# Designing a minibinder for an SRCR domain-containing protein

The target is an SRCR domain-containing protein from Actinomycetes.

Target sequence, possibly a single domain of the protein: MNESLPADVADVLAAVLNGDTLAHIALQRQVPHLSVRARCTCGCGTAYFQLDTGKVEAAPTGPGTVVAGEAQLVTEAGECPGEVLVFTQDGYLSWVEVCSWSDDLEVTLAAARHWLRTGS

Starting minibinder sequence: NVLERHIALFDELGAQITDPDHKRKVDKLKSNMEHQAGRLEEFGAPDAVWYEVLSRFLVKAIGIAERDARQ

Structure prediction before any mutation:
Amino acid sequence: MNESLPADVADVLAAVLNGDTLAHIALQRQVPHLSVRARCTCGCGTAYFQLDTGKVEAAPTGPGTVVAGEAQLVTEAGECPGEVLVFTQDGYLSWVEVCSWSDDLEVTLAAARHWLRTGS
Amino acid sequence: NVLERHIALFDELGAQITDPDHKRKVDKLKSNMEHQAGRLEEFGAPDAVWYEVLSRFLVKAIGIAERDARQ
Repeated sequence: MNESLPADVADVLAAVLNGDTLAHIALQRQVPHLSVRARCTCGCGTAYFQLDTGKVEAAPTGPGTVVAGEAQLVTEAGECPGEVLVFTQDGYLSWVEVCSWSDDLEVTLAAARHWLRTGS
Repeated sequence: NVLERHIALFDELGAQITDPDHKRKVDKLKSNMEHQAGRLEEFGAPDAVWYEVLSRFLVKAIGIAERDARQ
């Protein structure tokens, strides 16, 4: 499967998985093999992943569902309206979502790409 | 269960809050937490992950309650 990721997903994954840990390095190797199989219907932008596990090794994030990556969102005004969480299942990227702390901003994955510091 | 424990803590914090803007924010946090709990249930996440995810919302609610108490 060789589909390009939506821009919001690609930008968020690049920013969140930017660490030097073995887990982040291994997960970044999964990204070229990744596609989005579905989005949450609520409008938050949560992306559910699909990848061919025969093409790439599992990351060392552990068995079952794991929060494998996280990043705070910071607006240009310096507010923190939420965080992004990246989940793995048995070491493979499984989904990405946002946690919202805001009652007046719509914190979606699309908005989050702009608040993860765009110097990537 | 983990969700019920977090809901109870949210309700306790909300009862302490007097500023209506702070209460609105805590209520919204609770609603957002419950929304994410649905995905954790769908994917069969273990208790440790439930605590890890849900506590993020609770920490924010605690911060609001502390600010409320100081004003």

Every structure and binding effect described here is a computer prediction rather than a measurement.

## Around the target's T65 to V67 segment

Step 1 makes R24H/V49W in the starting binder. R24, on helix 2, forms a salt bridge with target D103, while V49, on helix 3, grazes target T65, V66, V67 and F87. After these substitutions, the binder is predicted to hold on far more loosely than the starting design does.

No reliable bound arrangement emerges, so there are no new contacts to read. Tryptophan may be too bulky here, and histidine is probably a poor stand-in for arginine's charge. The start remains the parent sequence, meaning the best design so far, on which the next step is made.

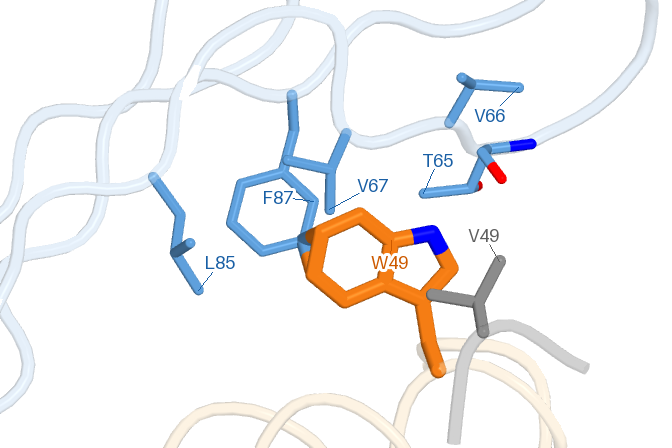
V49W beside target T65, V66, V67 and F87, with the old side chain in gray, the new one in orange and target residues in blue. In every panel, a dashed line is a polar contact in that particular model; a bond that most other predictions lack is treated as absent in the text.

Step 2 is V49A/E52D. Binder V49 has the light contacts just described, and E52 rests on target V67, close to the like charge of target E70. If this pair is made, binding is expected to be poorer than the parent sequence's.

A49 now brushes only target T65, and D52 scarcely reaches target V67. Elsewhere, binder R39 loses its salt bridge to target E97, and binder Q36 comes off target C99. Shortening both side chains may leave helix 3 less well seated. Neither substitution is kept.

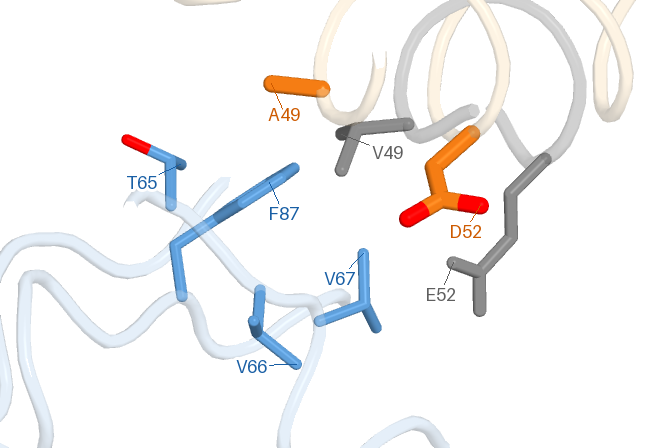
V49A/E52D with target T65, V66, V67 and F87.

For step 3, let's talk about N32Y/A45T. Binder N32 hydrogen-bonds to the backbone of target S100, and A45, in the loop after helix 2, lies against target T65. The pair is predicted to hurt binding.

T45 keeps the loop's contact, but Y32 leans on target S100 without the hydrogen bond. Binder Q36 also loses its hydrogen bond to target E97 and its packing on C99. The aromatic contact probably fails to repay the lost polar bonds, and the parent sequence stands.

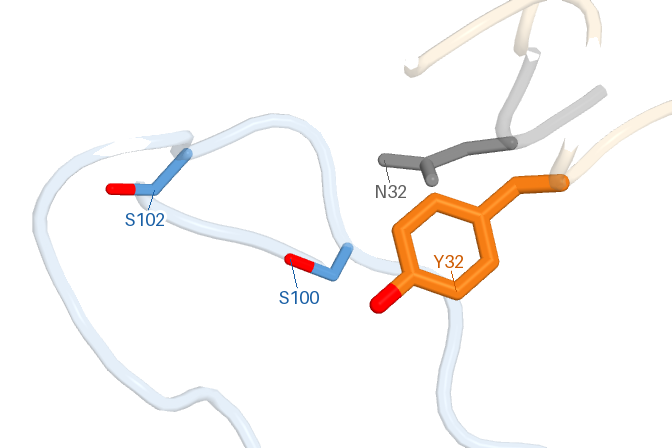
N32Y next to target S100 and S102.

## Along the target's E97 to D103 stretch

Step 4 makes N32R/Q36A. Binder N32 bonds to the target's S100 backbone, while Q36 hydrogen-bonds to target E97 and touches C99. After the change, the modelled binder holds on more tightly than the parent sequence does.

R32 lies along target S100 and hydrogen-bonds to its side chain and to the backbone of S100 and S102. A36 only grazes target E97. Binder R39 gains a hydrogen bond to target Y48 and packing on W95, and binder H35 moves from target C42 to C40. Arginine's reach and hydrogen-bond donors plausibly suit this run of backbone oxygens, while alanine may give R39 room to settle. Their contributions cannot be separated, and both pass into the new parent sequence.

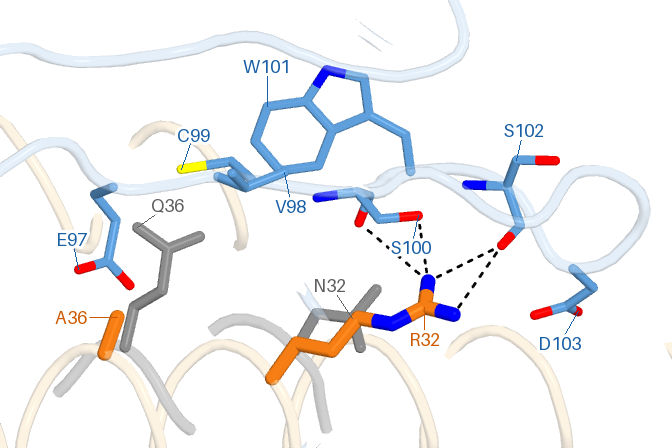
N32R/Q36A against target residues E97 through D103.

Step 5 is W50H/F57Y. Binder W50 has no lasting contact with the target, and F57 sits against target C99 and W101. With these substitutions, predicted binding is better than the parent sequence's.

H50 also stays clear of the target, and Y57 keeps the same partners, so the contacts do not explain the gain. One possibility is that more polar rings suit partly exposed positions. Both are carried forward alongside N32R/Q36A.

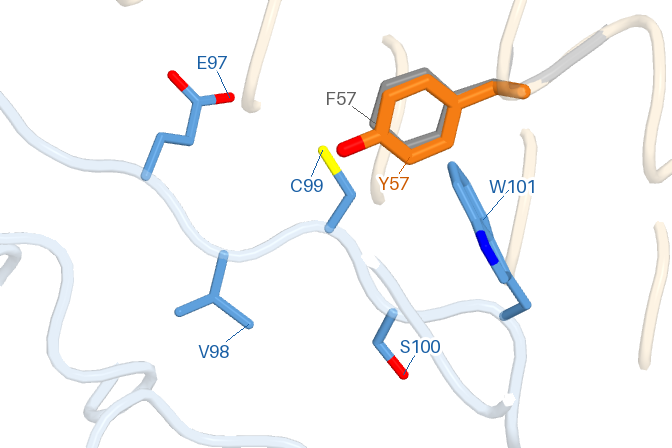
F57Y with target C99, W101 and their neighbours.

In step 6, consider L29F/A45L. Binder L29 rests on target W101, and A45 on target T65. This pair is predicted to hurt binding severely.

F29 still meets target W101, but L45 leaves T65 for target W95. Binder R39 stops packing on target W95 and E97, and binder L40 loses target F87. The larger side chains may crowd their neighbours out of place, so extra hydrophobic bulk need not mean better packing. The pair is dropped.

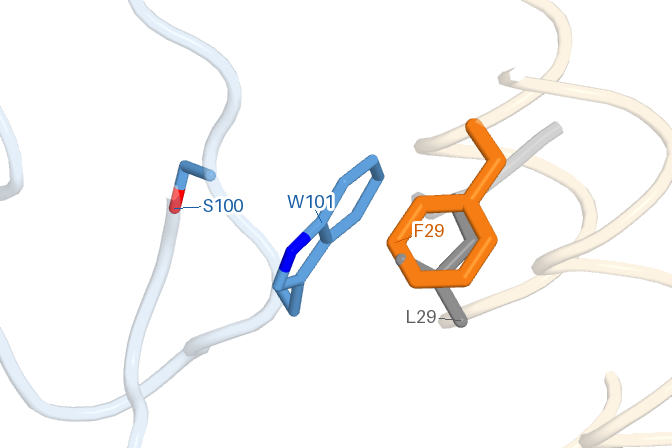
L29F beside target S100 and W101.

Step 7 makes R32D/H35S. Binder R32 supplies the hydrogen bonds to target S100 and S102, and H35 touches target C40. Afterwards, the binder is expected to grip more loosely than the parent sequence does.

D32 hardly reaches target S100, S35 has no stable partner, and binder R39 loses its hydrogen bond to target Y48. Aspartate is short, cannot donate to backbone oxygens and brings negative charge toward an acidic surface. Any of these could contribute, as could the lost histidine contact. The parent sequence is retained.

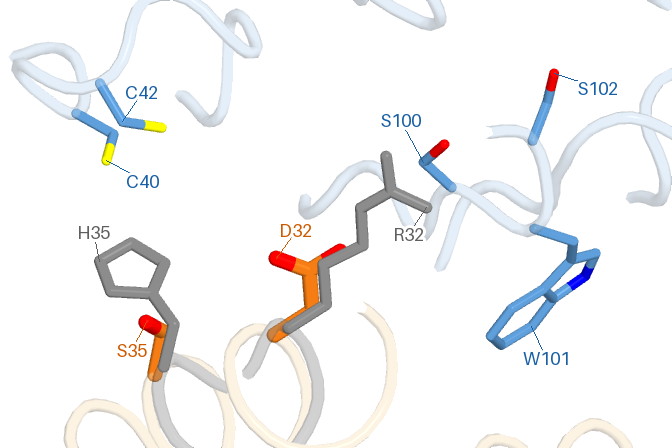
R32D/H35S with target C40, C42 and S100 through S102.

Step 8 is K28R/A36G. Binder K28 lies against target D103, and A36 brushes target E97. If both substitutions are made, computed binding is comparable to the parent sequence's.

R28 adds a salt bridge to target D103, but binder K25 no longer packs there. G36 remains at the margin of target E97. The new bridge may be offset by the lost contact or by glycine's tendency to loosen a helix. Neither substitution is adopted.

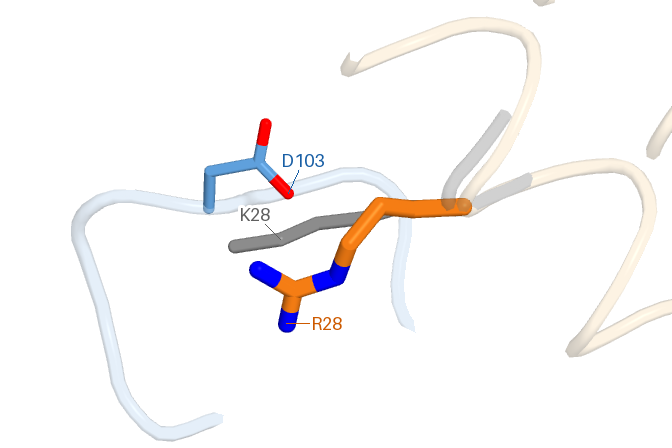
K28R next to target D103.

## The end of binder helix 2 and the adjoining loop

Step 9 brings us to L40Q/A45Q. In the parent sequence, L40 nestles against target F87 and W95, and A45 against target T65. The prediction is that this pair hurts binding.

The binder shifts on the target. Q40 keeps only target W95, and Q45 grazes target R37. New contacts appear, including a hydrogen bond from the binder's F43 backbone to target R37, but binder R39 loses its bond to target Y48 and its packing on W95. A polar amide probably suits this aromatic patch less well than leucine, and position 45 may have little room. Both are discarded.

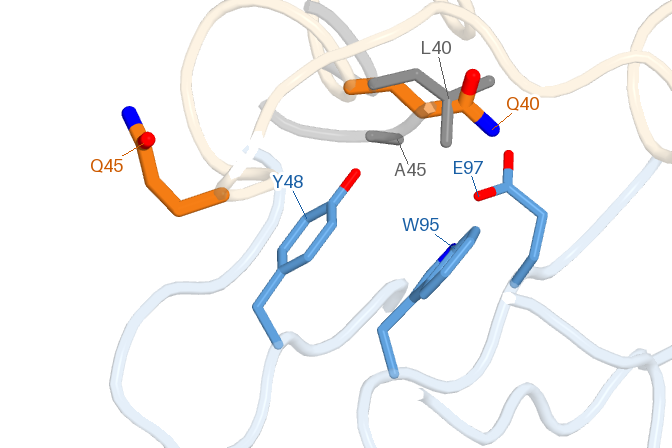
L40Q/A45Q near target Y48, W95 and E97, with the old binder laid onto the new pose.

Step 10 makes A36S/F43I. Binder A36 just reaches target E97, while F43 lies against target Y48 and W95. After these substitutions, the predicted hold is looser than the parent sequence's.

S36 gains a hydrogen bond to target E97. However, I43 keeps only target W95, and binder R39 loses its packing on that ring. A branched isoleucine seems unable to span the two target aromatics as phenylalanine does, and the added bond apparently does not compensate. The parent sequence stays.

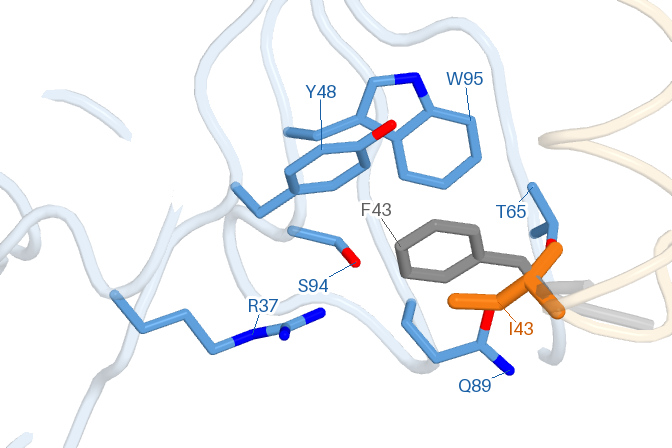
F43I among target R37, Y48, T65 and W95.

Step 11 is R32N/P46H. Binder R32 bonds to target S100 and S102, and the binder's loop residue P46 lightly touches target T65. If this pair is made, binding is expected to be poorer.

N32 keeps only the bond to the target's S100 backbone, H46 finds no steady partner, and binder R39 loses its hydrogen bond to target Y48. That bond also vanishes in step 7, which suggests that R32 helps position helix 2. Removing proline may relax the loop as well. Neither substitution is kept.

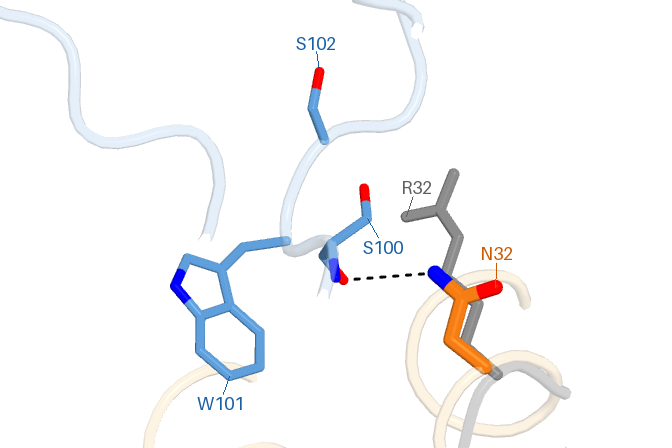
R32N with target S100, W101 and S102.

For step 12, let's look at F43W/K60E. Binder F43 spans target Y48 and W95, and K60 lies on target W101. Together the substitutions are predicted to hurt binding.

W43 touches target W95 but not Y48, so shape may matter here beyond simply being aromatic. E60 still rests on target W101, although its negative charge may be unwelcome on a face carrying E70, E83 and D103. The parent sequence is unchanged.

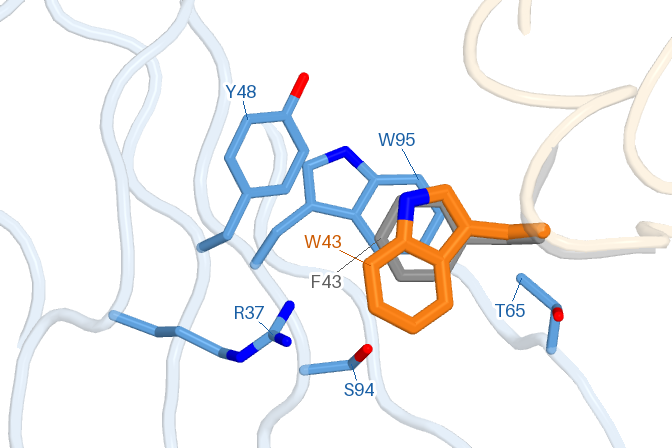
F43W among target R37, Y48, T65 and W95.

## Binder helix 3 and the surface around target L85 and W101

Step 13 makes F43M/R56V. Binder F43 contacts target Y48 and W95. R56 forms salt bridges with target E70 and E83 and lays its long side chain against L85 and W101. After the change, the modelled binder holds on far more loosely than the parent sequence does.

The binder moves to a different pose, in which M43 only skims target R37 and V56 meets target F87. Binder K25 and K28 now touch target W101, while binder R32 loses its hydrogen bonds to target S100. Removing aromatic packing and charge pairing together probably leaves too little to fix the original orientation. The pair is dropped.

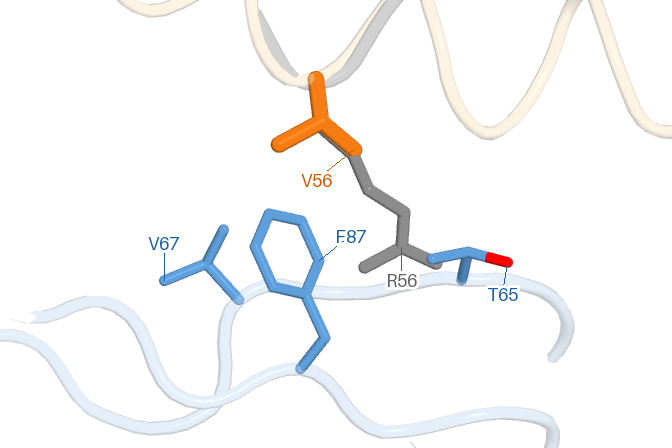
R56V near target T65, V67 and F87, with the old binder laid onto the new pose.

Step 14 is R56L/K60I. Binder R56 pairs with target E70 and E83, touches L85, and shares target W101 with binder K60. With these substitutions, predicted binding is poorer than the parent sequence's.

L56 lies against target E83, L85 and W101, and I60 keeps W101. Packing survives while the salt bridges disappear, which suggests that this acidic patch needs positive charge as well as hydrophobic cover. Neither substitution goes forward.

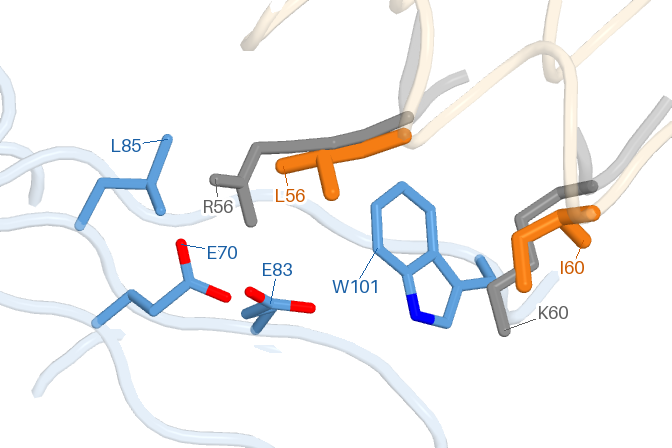
R56L/K60I with target E70, E83, L85 and W101.

In step 15, let's talk about D19N/K60H. Binder D19 sits in a loop with no lasting target contact, and K60 rests on target W101. The pair leaves predicted binding essentially unchanged.

N19 remains away from the interface, and H60 keeps the contact with target W101. Position 60 thus appears not to require lysine specifically. The parent sequence is retained.

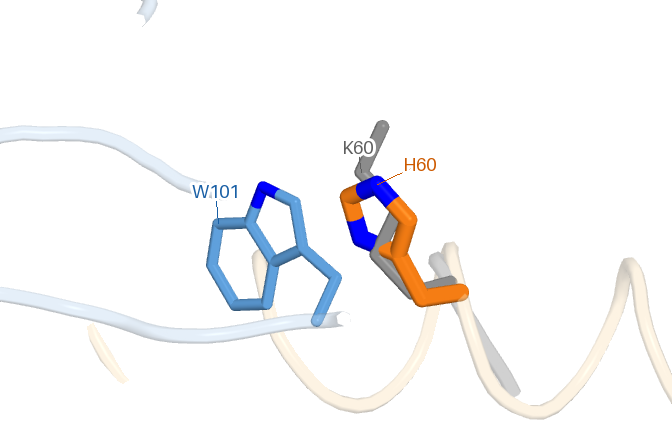
K60H beside target W101.

Step 16 makes K28N/V53M. Binder K28 touches target D103, and V53 fits against target L85 and F87. After these substitutions, the binder is expected to hold on more loosely than the parent sequence does.

N28 adds a hydrogen bond to target D103. M53 keeps target L85 but leaves F87 for E97 and C99. Binder R32 gains a salt bridge to target D103 while losing its bond to the S100 side chain, and binder K25 comes off D103. Methionine may fit less neatly than compact valine, or the rearranged polar contacts may be less favorable. Neither substitution is kept.

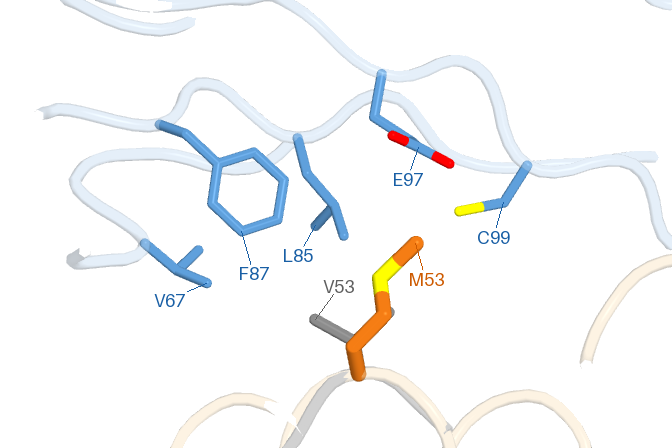
V53M among target V67, L85, F87, E97 and C99.

## The interface as a whole

The best design is the one from step 5, carrying N32R/Q36A/W50H/F57Y. It is predicted to bind far better than the start, with a confidently modelled interface.

Final sequence: NVLERHIALFDELGAQITDPDHKRKVDKLKSRMEHAAGRLEEFGAPDAVHYEVLSRYLVKAIGIAERDARQ

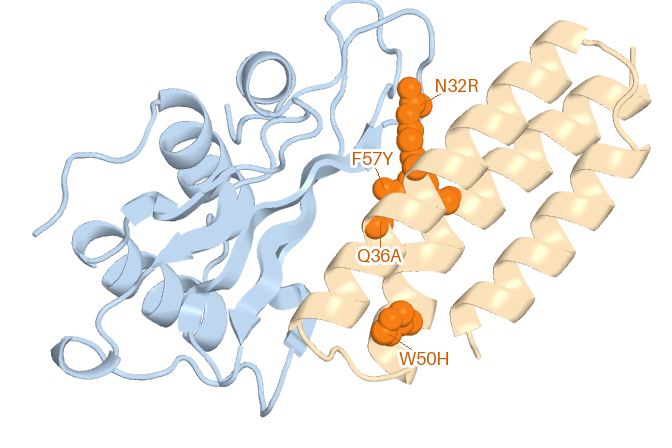
The whole final complex, with the target in pale blue, the binder in pale orange and side chains that differ from the start as orange spheres.

The predictions favor well-fitted hydrophobic side chains flanked by long, basic ones, although paired substitutions make each positional preference an inference. On the binder, they favor arginine at 32 to hydrogen-bond with target S100 and S102, accompanied by alanine at 36, and arginine at 56 to pair with target E70 and E83. Binder R39, never itself substituted, links target Y48, W95 and E97, and many poorer variants disturb it. Basic residues at binder positions 24, 25 and 28 surround target D103.

For packing, the predictions favor phenylalanine at 43 across target Y48 and W95, leucine at 40 on F87 and W95, valine at 53 on L85 and F87, and a small alanine at 45 against T65. Binder L29, Y57 and K60 cover target W101, with histidine also tolerated at 60.

They argue against adding bulk at binder positions 29, 45 and 49, shortening 49 and 52 together, introducing acids at 32 or 60, and trading the charge at 56 for hydrophobic contact alone. A new hydrogen bond or salt bridge brings no assured gain in predicted binding when established contacts are lost along the way.